# Editing a nanobody against a Geodermatophilus protein-tyrosine phosphatase

The target is a protein-tyrosine phosphatase from Geodermatophilus, or possibly one domain of it, and the binder is a 113-residue nanobody. Every structure and every conclusion about binding here comes from computation rather than measurement.

Target sequence: MTDPRSRAVGDSPPATAFHLLFVCTGNICRSAAAERLARRRLEELLGDAASAVQVRSAGTRGVVGAAVHPDSAAAVCALGGDVEGFTARRLRPRMITEADLVLTMTREHRQAVLALEPRALSRTFTLREAADLVRLAGSQAPDGDPRSLVGRMAAARRLRTGGAEDDIDDPIAGPPEAHARAVADIAECLDPVLDRVLRSPRGRVPR

Starting design: DVQLVESGGGLVQPGGSLRLSCAASESLSIRHSMAWYRQGPGEQRELVAVITSRGAAVYADSVKGRFTISRDNAKNMVYLLMSNLRPEDTAVYYCNRGKNGPWGQGTQVTVSS

Predicted structure:
């Protein structure tokens, strides 16, 4: 079965690439940090095969063209990520349509994604929710395809109660310490989610 | 739900060292970033350091180079080694696992001249 989200040749990633989209408000703090920490972690886990996972981010009110907020950037760098060349983007419906998994920083961001693309319900989660759901969905994808895992995450949603604890607060108005806390929590939530992506057969290390 | 117990505080002279410990009641702390906060007299509670389950850490500027956060995931323990202590480090120190996680009773550190 052909994956309808595969992209044509040219400036597109490989046709079998898994597309991961992070969403927050401004795309200069939380989702920017998530993108760069995830990219770094995938490079560590997959080496040359990291291109099999395309990591992007956007903001519901993105500060288009802006760099990562300095305090968020410092926290990302302290955790081993890299912010060079980052430019913020405004969230568009096509970005959601192209994504295999959409990870939002808050429940409000999740609602905003679904307002733009209601058909994304089964592949859109808050990041904290996703970290729980990958554990609840079982050990790994049966066929090694991360998209089947995303489907099982959606099915496992009934096994938990969501709430305010699912939100990663906006650090933008806070001191550097608020950025450090938010960015560290993002890094922690990313680990279980990215570990399950490693179970895909193509371009990934066997379990 | 998770219980966090801080210990290791005390009275110390400027330039001294202390090691704080935080015991977490259950394995939930293994999958959370853990942090030390402090609250001085009349002050707001502030982040001191945060550490991920893989051991990567971020520090407040006021403590960089003097404090070290570490963790032992097998024992559900988090530590704060404080060196070259100053009077402004006087505070109740709290361990915490999340933005809205439960607060323990804290442990008092007093640095007196």
């Amino acid at each position: 079965m052909t994956d309808p989200r595969s992209r044509a040749v040219g400036d597109s990633p490989p046709a079998t690439a898994f597309h991961l989209l992070f969403v927050c408000t401004g795309n200069i703090c939380r989702s920017a940090a998530a993108e760069r920490l995830a990219r770094r972690r995938l490079e560590e886990l997959l080496g040359d095969a990291a291109s099999a996972v395309q990591v992007r981010s956007a903001g519901t009110r993105g500060v288009v063209g802006a760099a990562v907020h300095p305090d968020s950037a410092a926290a990302v760098c302290a955790l081993g990520g890299d912010v060079e060349g980052f430019t913020a983007r405004r969230l568009r419906p096509r970005m959601i349509t192209e994504a295999d998994l959409v990870l939002t920083m808050t429940r409000e961001h999740r609602q905003a994604v679904l307002a733009l693309e209601p058909r994304a319900l089964s592949r859109t989660f808050t990041l904290r929710e996703a970290a729980d759901l990958v554990r609840l969905a079982g050990s790994q994808a049966p066929d090694g395809d991360p998209r089947s895992l995303v489907g099982r995450m959606a099915a496992a949603r009934r096994l938990r109660t969501g709430g305010a604890e699912d939100d990663i607060d906006d650090p933008i108005a806070g001191p550097p310490e608020a950025h450090a806390r938010a960015v560290a929590d993002i890094a922690e939530c990313l680990d279980p989610v990215l570990d399950r992506v490693l179970r895909s057969p193509r371009g990934r290390v066997p379990r | 739900d998770v219980q966090l117990v801080e210990s290791g505080g005390g009275l110390v002279q400027p330039g001294g060292s202390l090691r704080l410990s935080c015991a977490a009641s259950e394995s939930l702390s293994i999958r959370h970033s853990m942090a030390w906060y402090r609250q001085g007299p009349g002050e707001q509670r502030e982040l001191v350091a945060v550490i991920t389950s893989r051991g990567a850490a971020v520090y407040a500027d006021s403590v960089k180079g003097r404090f070290t956060i570490s963790r032992d995931n097998a024992k559900n323990m988090v530590y704060l080694l404080m060196s070259n202590l100053r009077p402004e480090d006087t505070a109740v120190y709290y361990c915490n696992r999340g933005k809205n996680g439960p607060w323990g009773q804290g442990t008092q550190v007093t640095v007196s001249s």

Residues are numbered sequentially along each chain, without an antibody numbering scheme.

The starting design sits on a mostly helical face of the target. In CDR1, S33 hydrogen-bonds to target R181 and D185 and rests against A184. In CDR2, V50 and V58 cover a nonpolar patch formed by target L79, A180 and A184, while S53 hydrogen-bonds to target E188 and R54 forms a salt bridge with target D191. Framework L47 and A60 lie against target E177. From CDR3, R97 makes a backbone hydrogen bond with target R181, and K99 pairs with the target's loop residue D169.

Each design below edits the binder and is compared with the parent, the best design up to that point.

## S53A and R54Y

What happens when neighboring CDR2 residues lose a hydroxyl and a positive charge?

Result: The pair is expected to hurt greatly, and the parent stays. No reliable binding pose emerges. Alanine lacks the hydroxyl that S53 offers target E188, and tyrosine cannot replace the salt bridge from R54 to target D191. Either loss could be responsible.

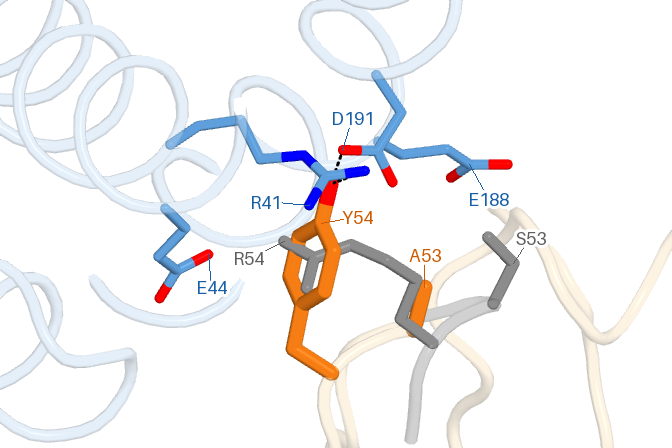
S53A and R54Y near target R41, E44, E188 and D191, with old side chains gray, new ones orange and target residues blue. In every panel, a dashed line is a polar contact in that particular model; the text goes by what most predictions agree on, which may be fewer bonds.

## S33T and A35N

How does CDR1 respond to threonine at 33 and asparagine at 35?

Result: A large loss is predicted, with no dependable pose, so both edits are dropped. Threonine keeps a hydroxyl, but its branch may disturb the hydrogen bonds S33 makes to target R181 and D185. A35 only grazes target R181, and asparagine may lack room there.

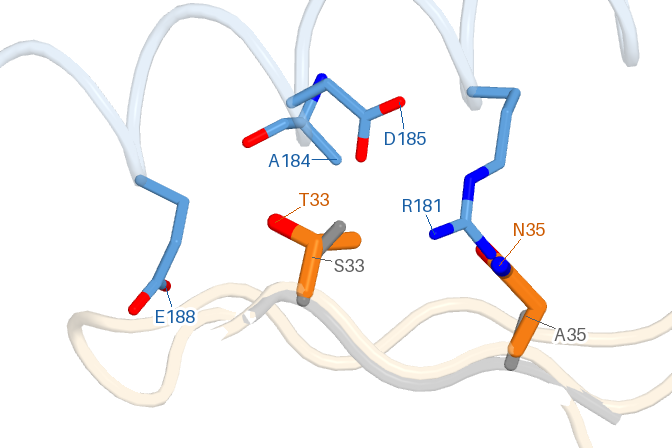
S33T and A35N, overlaid on the parent's pose, beside target R181, A184, D185 and E188.

## A35Y and T52H

What do aromatic rings do at CDR1 position 35 and CDR2 position 52?

Result: They are expected to hurt badly and are not kept. In the parent, A35 lightly touches target R181, and T52 skims target A184, A187 and E188. The new design has no clear placement, perhaps because these narrow gaps cannot take a ring.

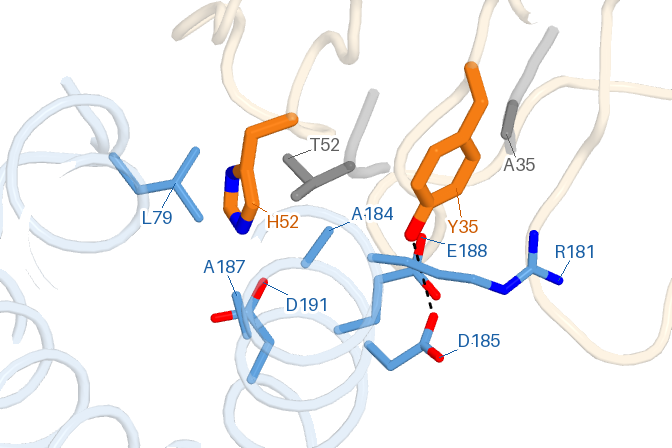
A35Y and T52H with target R181, A184, A187 and E188.

## R31K and S53Y

How does the design fare with lysine in CDR1 and tyrosine in CDR2?

Result: Predicted binding falls sharply, and the parent stands. R31 sits near the like charge of target R135, and lysine is still positive. Tyrosine carries its hydroxyl much farther out than S53 does, which could break the bond to target E188, though there is no trustworthy pose to check.

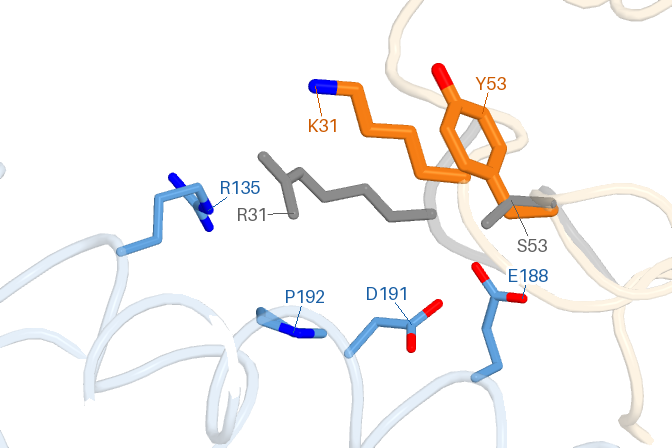
R31K and S53Y, placed on the parent's pose, near target R135 and E188.

## S53R and V58T

What follows from putting arginine and threonine into CDR2?

Result: These edits are expected to hurt a great deal and are discarded. The binder finds no convincing position. Arginine complements the charge of target E188 but may be too long for the serine's place. Threonine keeps valine's shape while bringing a polar group to nonpolar target L79 and A180.

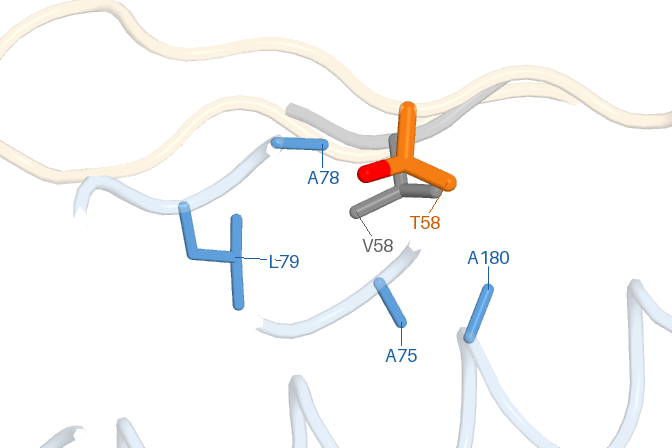
V58T beside target A75, A78, L79 and A180.

## A56L and V58Y

What comes of enlarging CDR2 positions 56 and 58?

Result: The pair is expected to help, and this design becomes the parent. Y58 keeps valine's contact with target A180 and trades L79 for A75. Such small alanines plausibly leave a shallow surface that suits a flat ring. L56, like the alanine before it, only brushes target L79. Elsewhere, binder T52 settles against target A184, and binder R97 loses its backbone bond to R181. Neither edit is tested alone, so they share the credit.

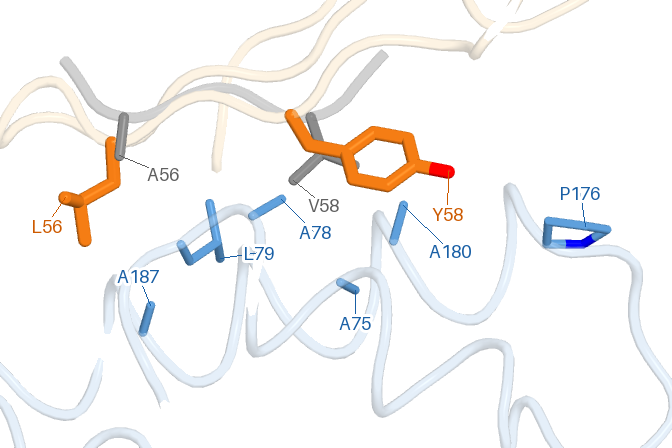
A56L and V58Y with target A75, A78, L79 and A180.

## H32N and S33W

How do asparagine and tryptophan fare side by side in CDR1?

Result: Together they are expected to help, and both carry forward. W33 gives up serine's hydrogen bonds to target R181 but keeps a bond to D185, gains a backbone bond with E188, and lies across R181, A184 and E188. Tryptophan can cover the carbon stems of charged residues while donating a hydrogen bond, which may explain the gain. N32 only grazes target E188, whereas histidine also brushes R128 and D185.

Other binder residues adjust. L47 gains a backbone bond to target E177, T52 shifts from target A184 to L79, and R54 and K99 fit less closely against their acidic partners.

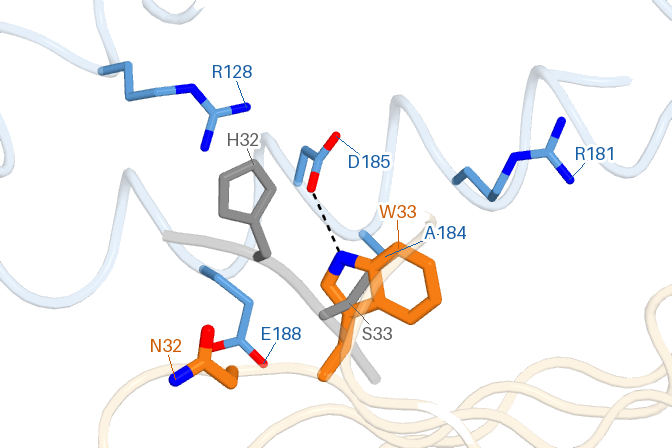
H32N and S33W beside target R128, R181, A184, D185 and E188.

## A57Y and Y58W

What is the effect of still more aromatic bulk in CDR2?

Result: It is expected to hurt heavily, so the parent is retained. Y57 touches target A78 and L79 as lightly as alanine does. W58 keeps target A78 and A180 but exchanges A75 for E177. Binder L47 loses its backbone bond to E177, and binder T52 leaves L79. The larger rings may nudge the binder out of its seat.

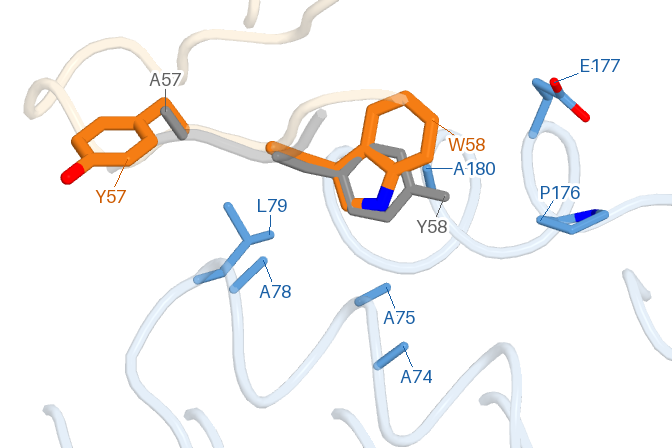
A57Y and Y58W with target A75, A78, L79, E177 and A180.

## A57D and Y58V

What if CDR2 takes an aspartate at 57 and returns to valine at 58?

Result: The prediction is far poorer, with no settled pose, and neither edit survives. Valine removes the ring that covers target A75, A78 and A180. Aspartate puts a charge beside target A78 and L79, whose side chains cannot pair with it.

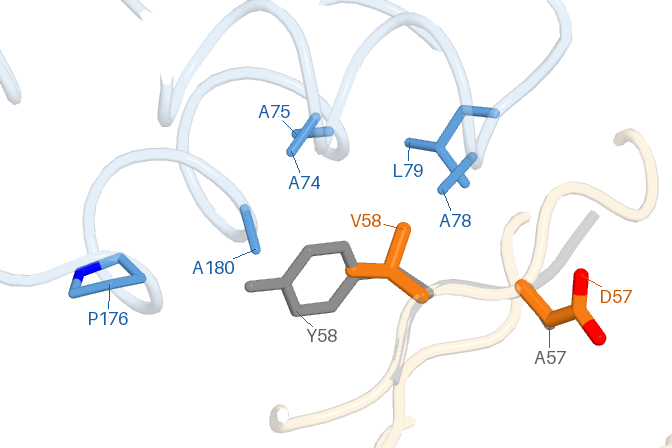
A57D and Y58V, superimposed on the parent's pose, near target A75, A78, L79 and A180.

## W33K and T52H

How do lysine in CDR1 and histidine in CDR2 compare with the parent?

Result: They are expected to hurt severely and are set aside. The binder cannot be placed reliably. Lysine might pair with target D185 or E188, but it lacks tryptophan's broad face and brings positive charge near R181. Histidine may crowd the spot where T52 meets target L79.

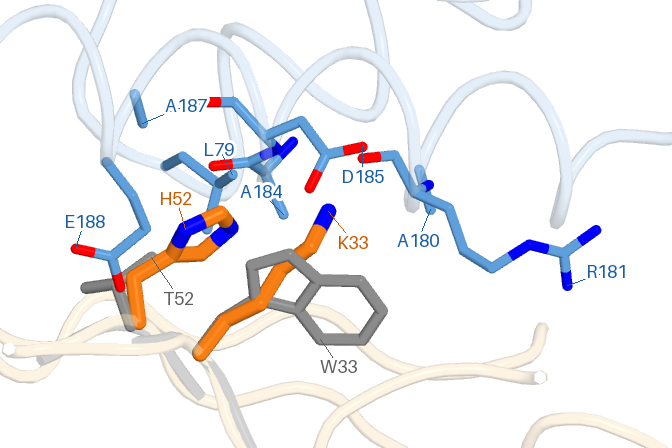
W33K and T52H, laid over the parent's pose, with target L79, R181, A184, D185 and E188.

## T52I and L56I

What does isoleucine do at CDR2 positions 52 and 56?

Result: A steep drop in binding is predicted, leaving the parent in place. Both T52 and L56 rest on target L79 in the parent, so isoleucine looks chemically reasonable, yet no credible pose results. The contacts do not explain this, although side-chain shape or threonine's lost hydroxyl may matter.

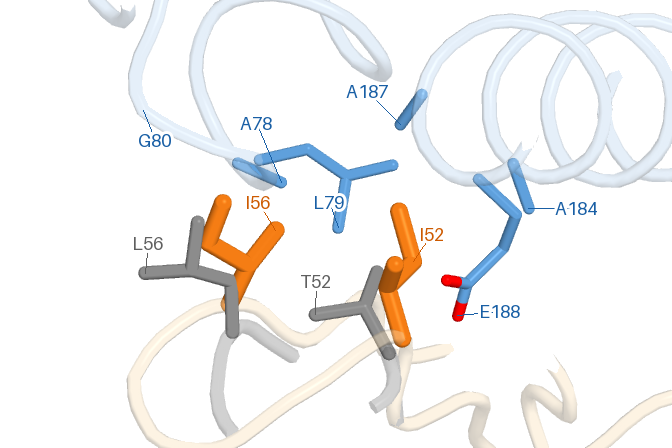
T52I and L56I, overlaid on the parent's pose, around target A78, L79 and A184.

## R54H and A57M

What happens with histidine and methionine in CDR2?

Result: The edits are expected to hurt greatly and are not adopted. The pose becomes uncertain. In the parent, R54 forms salt bridges with target E44 and D191 despite lying near target R41. Shorter and mostly neutral, histidine is unlikely to do the same. Methionine adds bulk where A57 just skims target A78 and L79.

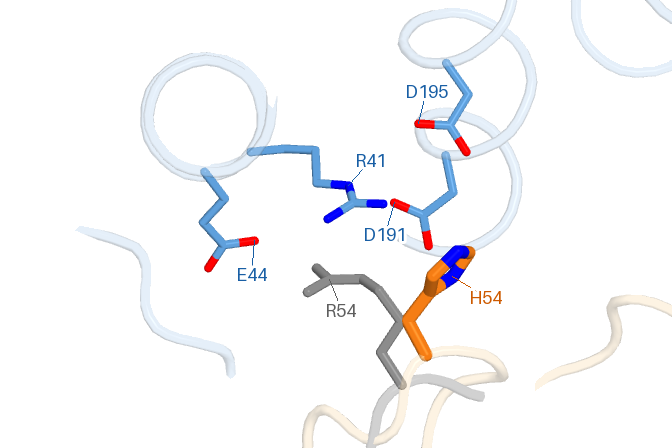
R54H beside target R41, E44 and D191.

## R31Y and L56G

How does tyrosine in CDR1 combine with glycine in CDR2?

Result: Modelled binding is much worse, so the parent remains. Tyrosine removes a positive charge near target R135, which might seem useful, but no firm pose is found. Glycine strips away the leucine that covers target L79 and may also loosen the loop.

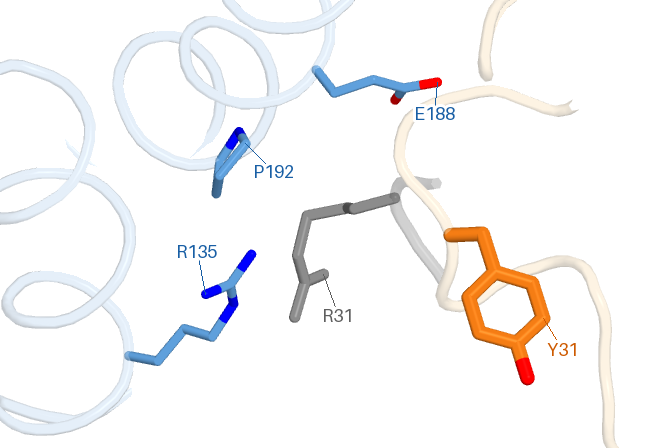
R31Y, placed on the parent's pose, near target R135, E188 and P192.

## R31Y and A57S

What if the same tyrosine comes with serine at CDR2 position 57?

Result: This pair is also expected to hurt badly and is dropped, again without a dependable pose. Serine adds only a hydroxyl near target A78 and L79. The repeated loss casts suspicion on Y31, but every edit at 57 also accompanies a loss, so the cause stays open.

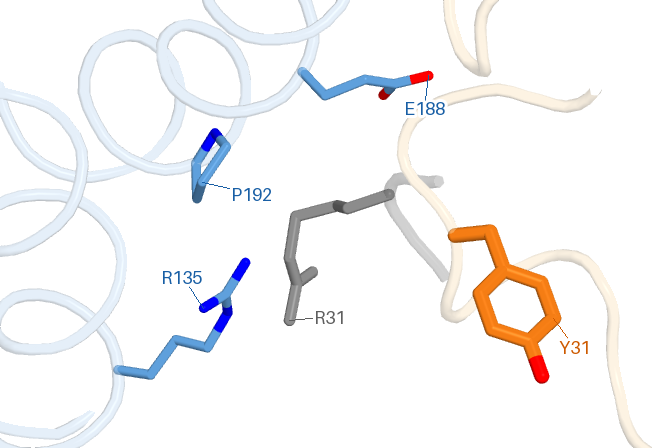
R31Y, superimposed on the parent's pose, with target R135, E188 and P192.

## R31K and V50I

What do conservative edits in CDR1 and CDR2 bring?

Result: They are expected to help, and the design becomes the new parent. V50 only grazes target A184 in the previous parent, whereas I50 fits against A180, R181 and A184, suggesting that its extra carbon fills a gap. K31 no longer sits close to target R135 and lightly touches E188. Either edit may contribute. Lysine's presence here also points toward S53Y as the problem in their earlier pairing.

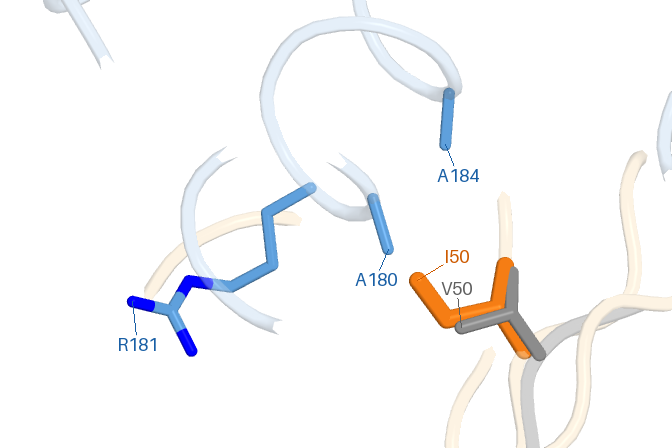
V50I against target A180, R181 and A184.

## W33Y and R54I

How does the binder do with a smaller ring in CDR1 and a nonpolar residue at CDR2 position 54?

Result: The combination is expected to hurt and is not kept. Y33 still lies on target A184 and D185, but it loses tryptophan's hydrogen bonds and its coverage of R181 and E188. I54 makes no lasting contact, giving up the salt bridges to target E44 and D191. Both losses probably count.

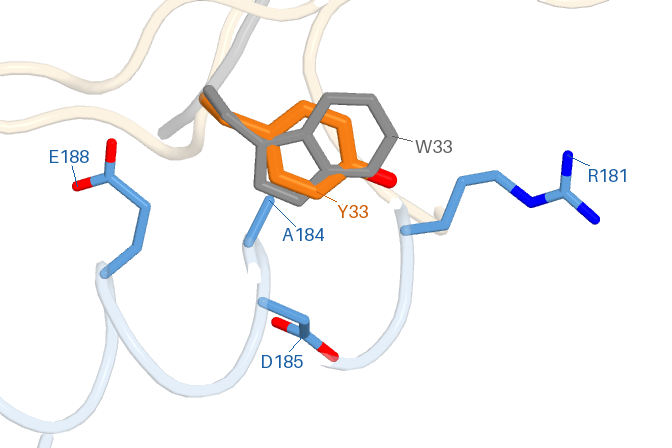
W33Y beside target R181, A184, D185 and E188.

## L56V and Y58M

What is the effect of valine and methionine in CDR2?

Result: Predicted binding weakens, and the parent holds. V56 still meets target L79, while M58 keeps tyrosine's partners, target A75, A78 and A180, and adds L79. The contacts alone do not explain the decline. A flexible chain may cover this patch less effectively than a rigid ring.

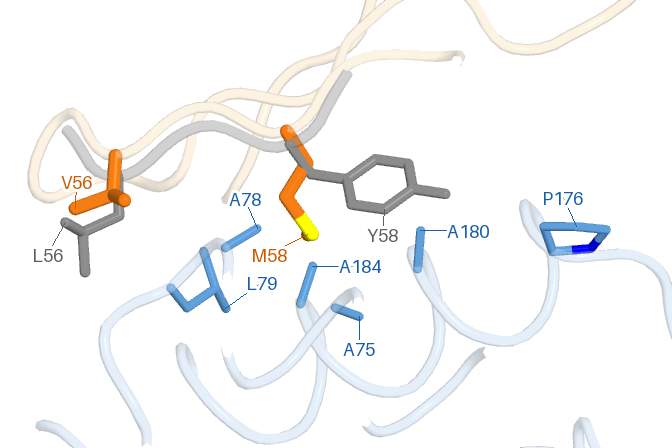
L56V and Y58M with target A75, A78, L79 and A180.

## W33E and L56I

What follows from glutamate in CDR1 and isoleucine in CDR2?

Result: They are expected to hurt severely, and both are discarded. No reliable pose remains. Glutamate could pair with target R181, but it removes the tryptophan ring and brings negative charge toward D185 and E188. Isoleucine also changes the shape presented to target L79.

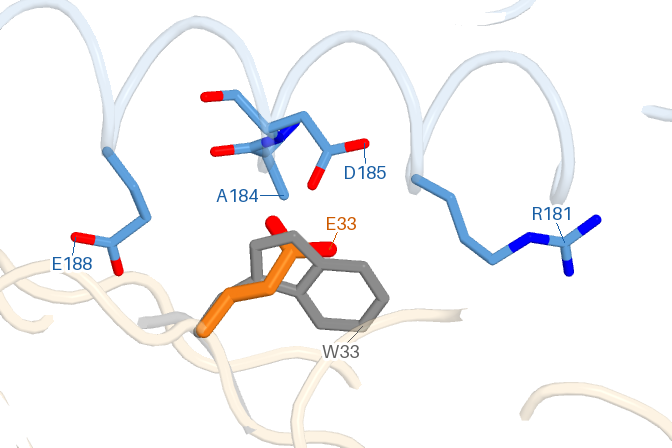
W33E, laid over the parent's pose, near target R181, A184, D185 and E188.

## Which design is best overall?

The best design carries R31K, H32N, S33W, V50I, A56L and V58Y. It is predicted to bind far better than the start, and its interface is modelled with confidence.

Final design: DVQLVESGGGLVQPGGSLRLSCAASESLSIKNWMAWYRQGPGEQRELVAIITSRGLAYYADSVKGRFTISRDNAKNMVYLLMSNLRPEDTAVYYCNRGKNGPWGQGTQVTVSS

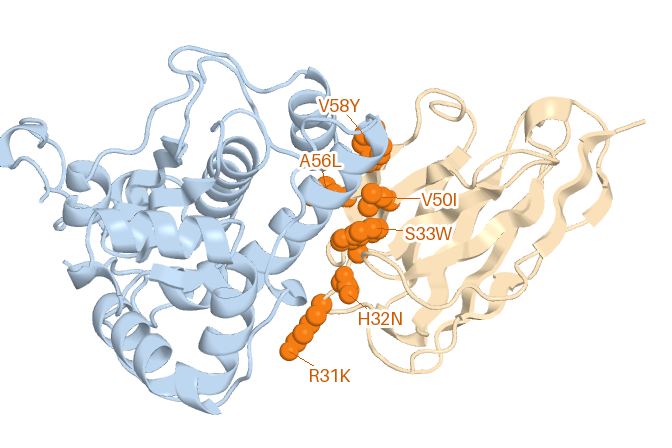
The whole final complex, with the target pale blue, the binder pale orange and side chains that differ from the start as orange spheres.

## What does this target want from a binder?

The predictions favor close, shape-matched coverage of the target's helices. Tryptophan at binder position 33 spans target R181, A184, D185 and E188 and hydrogen-bonds to the acids. Isoleucine at 50 fills in beside target A180, R181 and A184. Tyrosine at 58 covers the target's alanines 75, 78 and 180, while threonine at 52 and leucine at 56 meet target L79.

Around that core, the predictions favor keeping a small hydroxyl at 53 for target E188 and arginine at 54 for target E44 and D191. Binder L47 against target E177 and binder K99 paired with target D169 persist, although neither is tested by an edit.

The designs predicted to bind worse suggest avoiding charge or smaller residues in place of W33, larger side chains at 35, 52, 53 and 57, tyrosine at 31, and replacements for R54, L56 or Y58. Because all edits come in pairs, these preferences are inferences from combinations.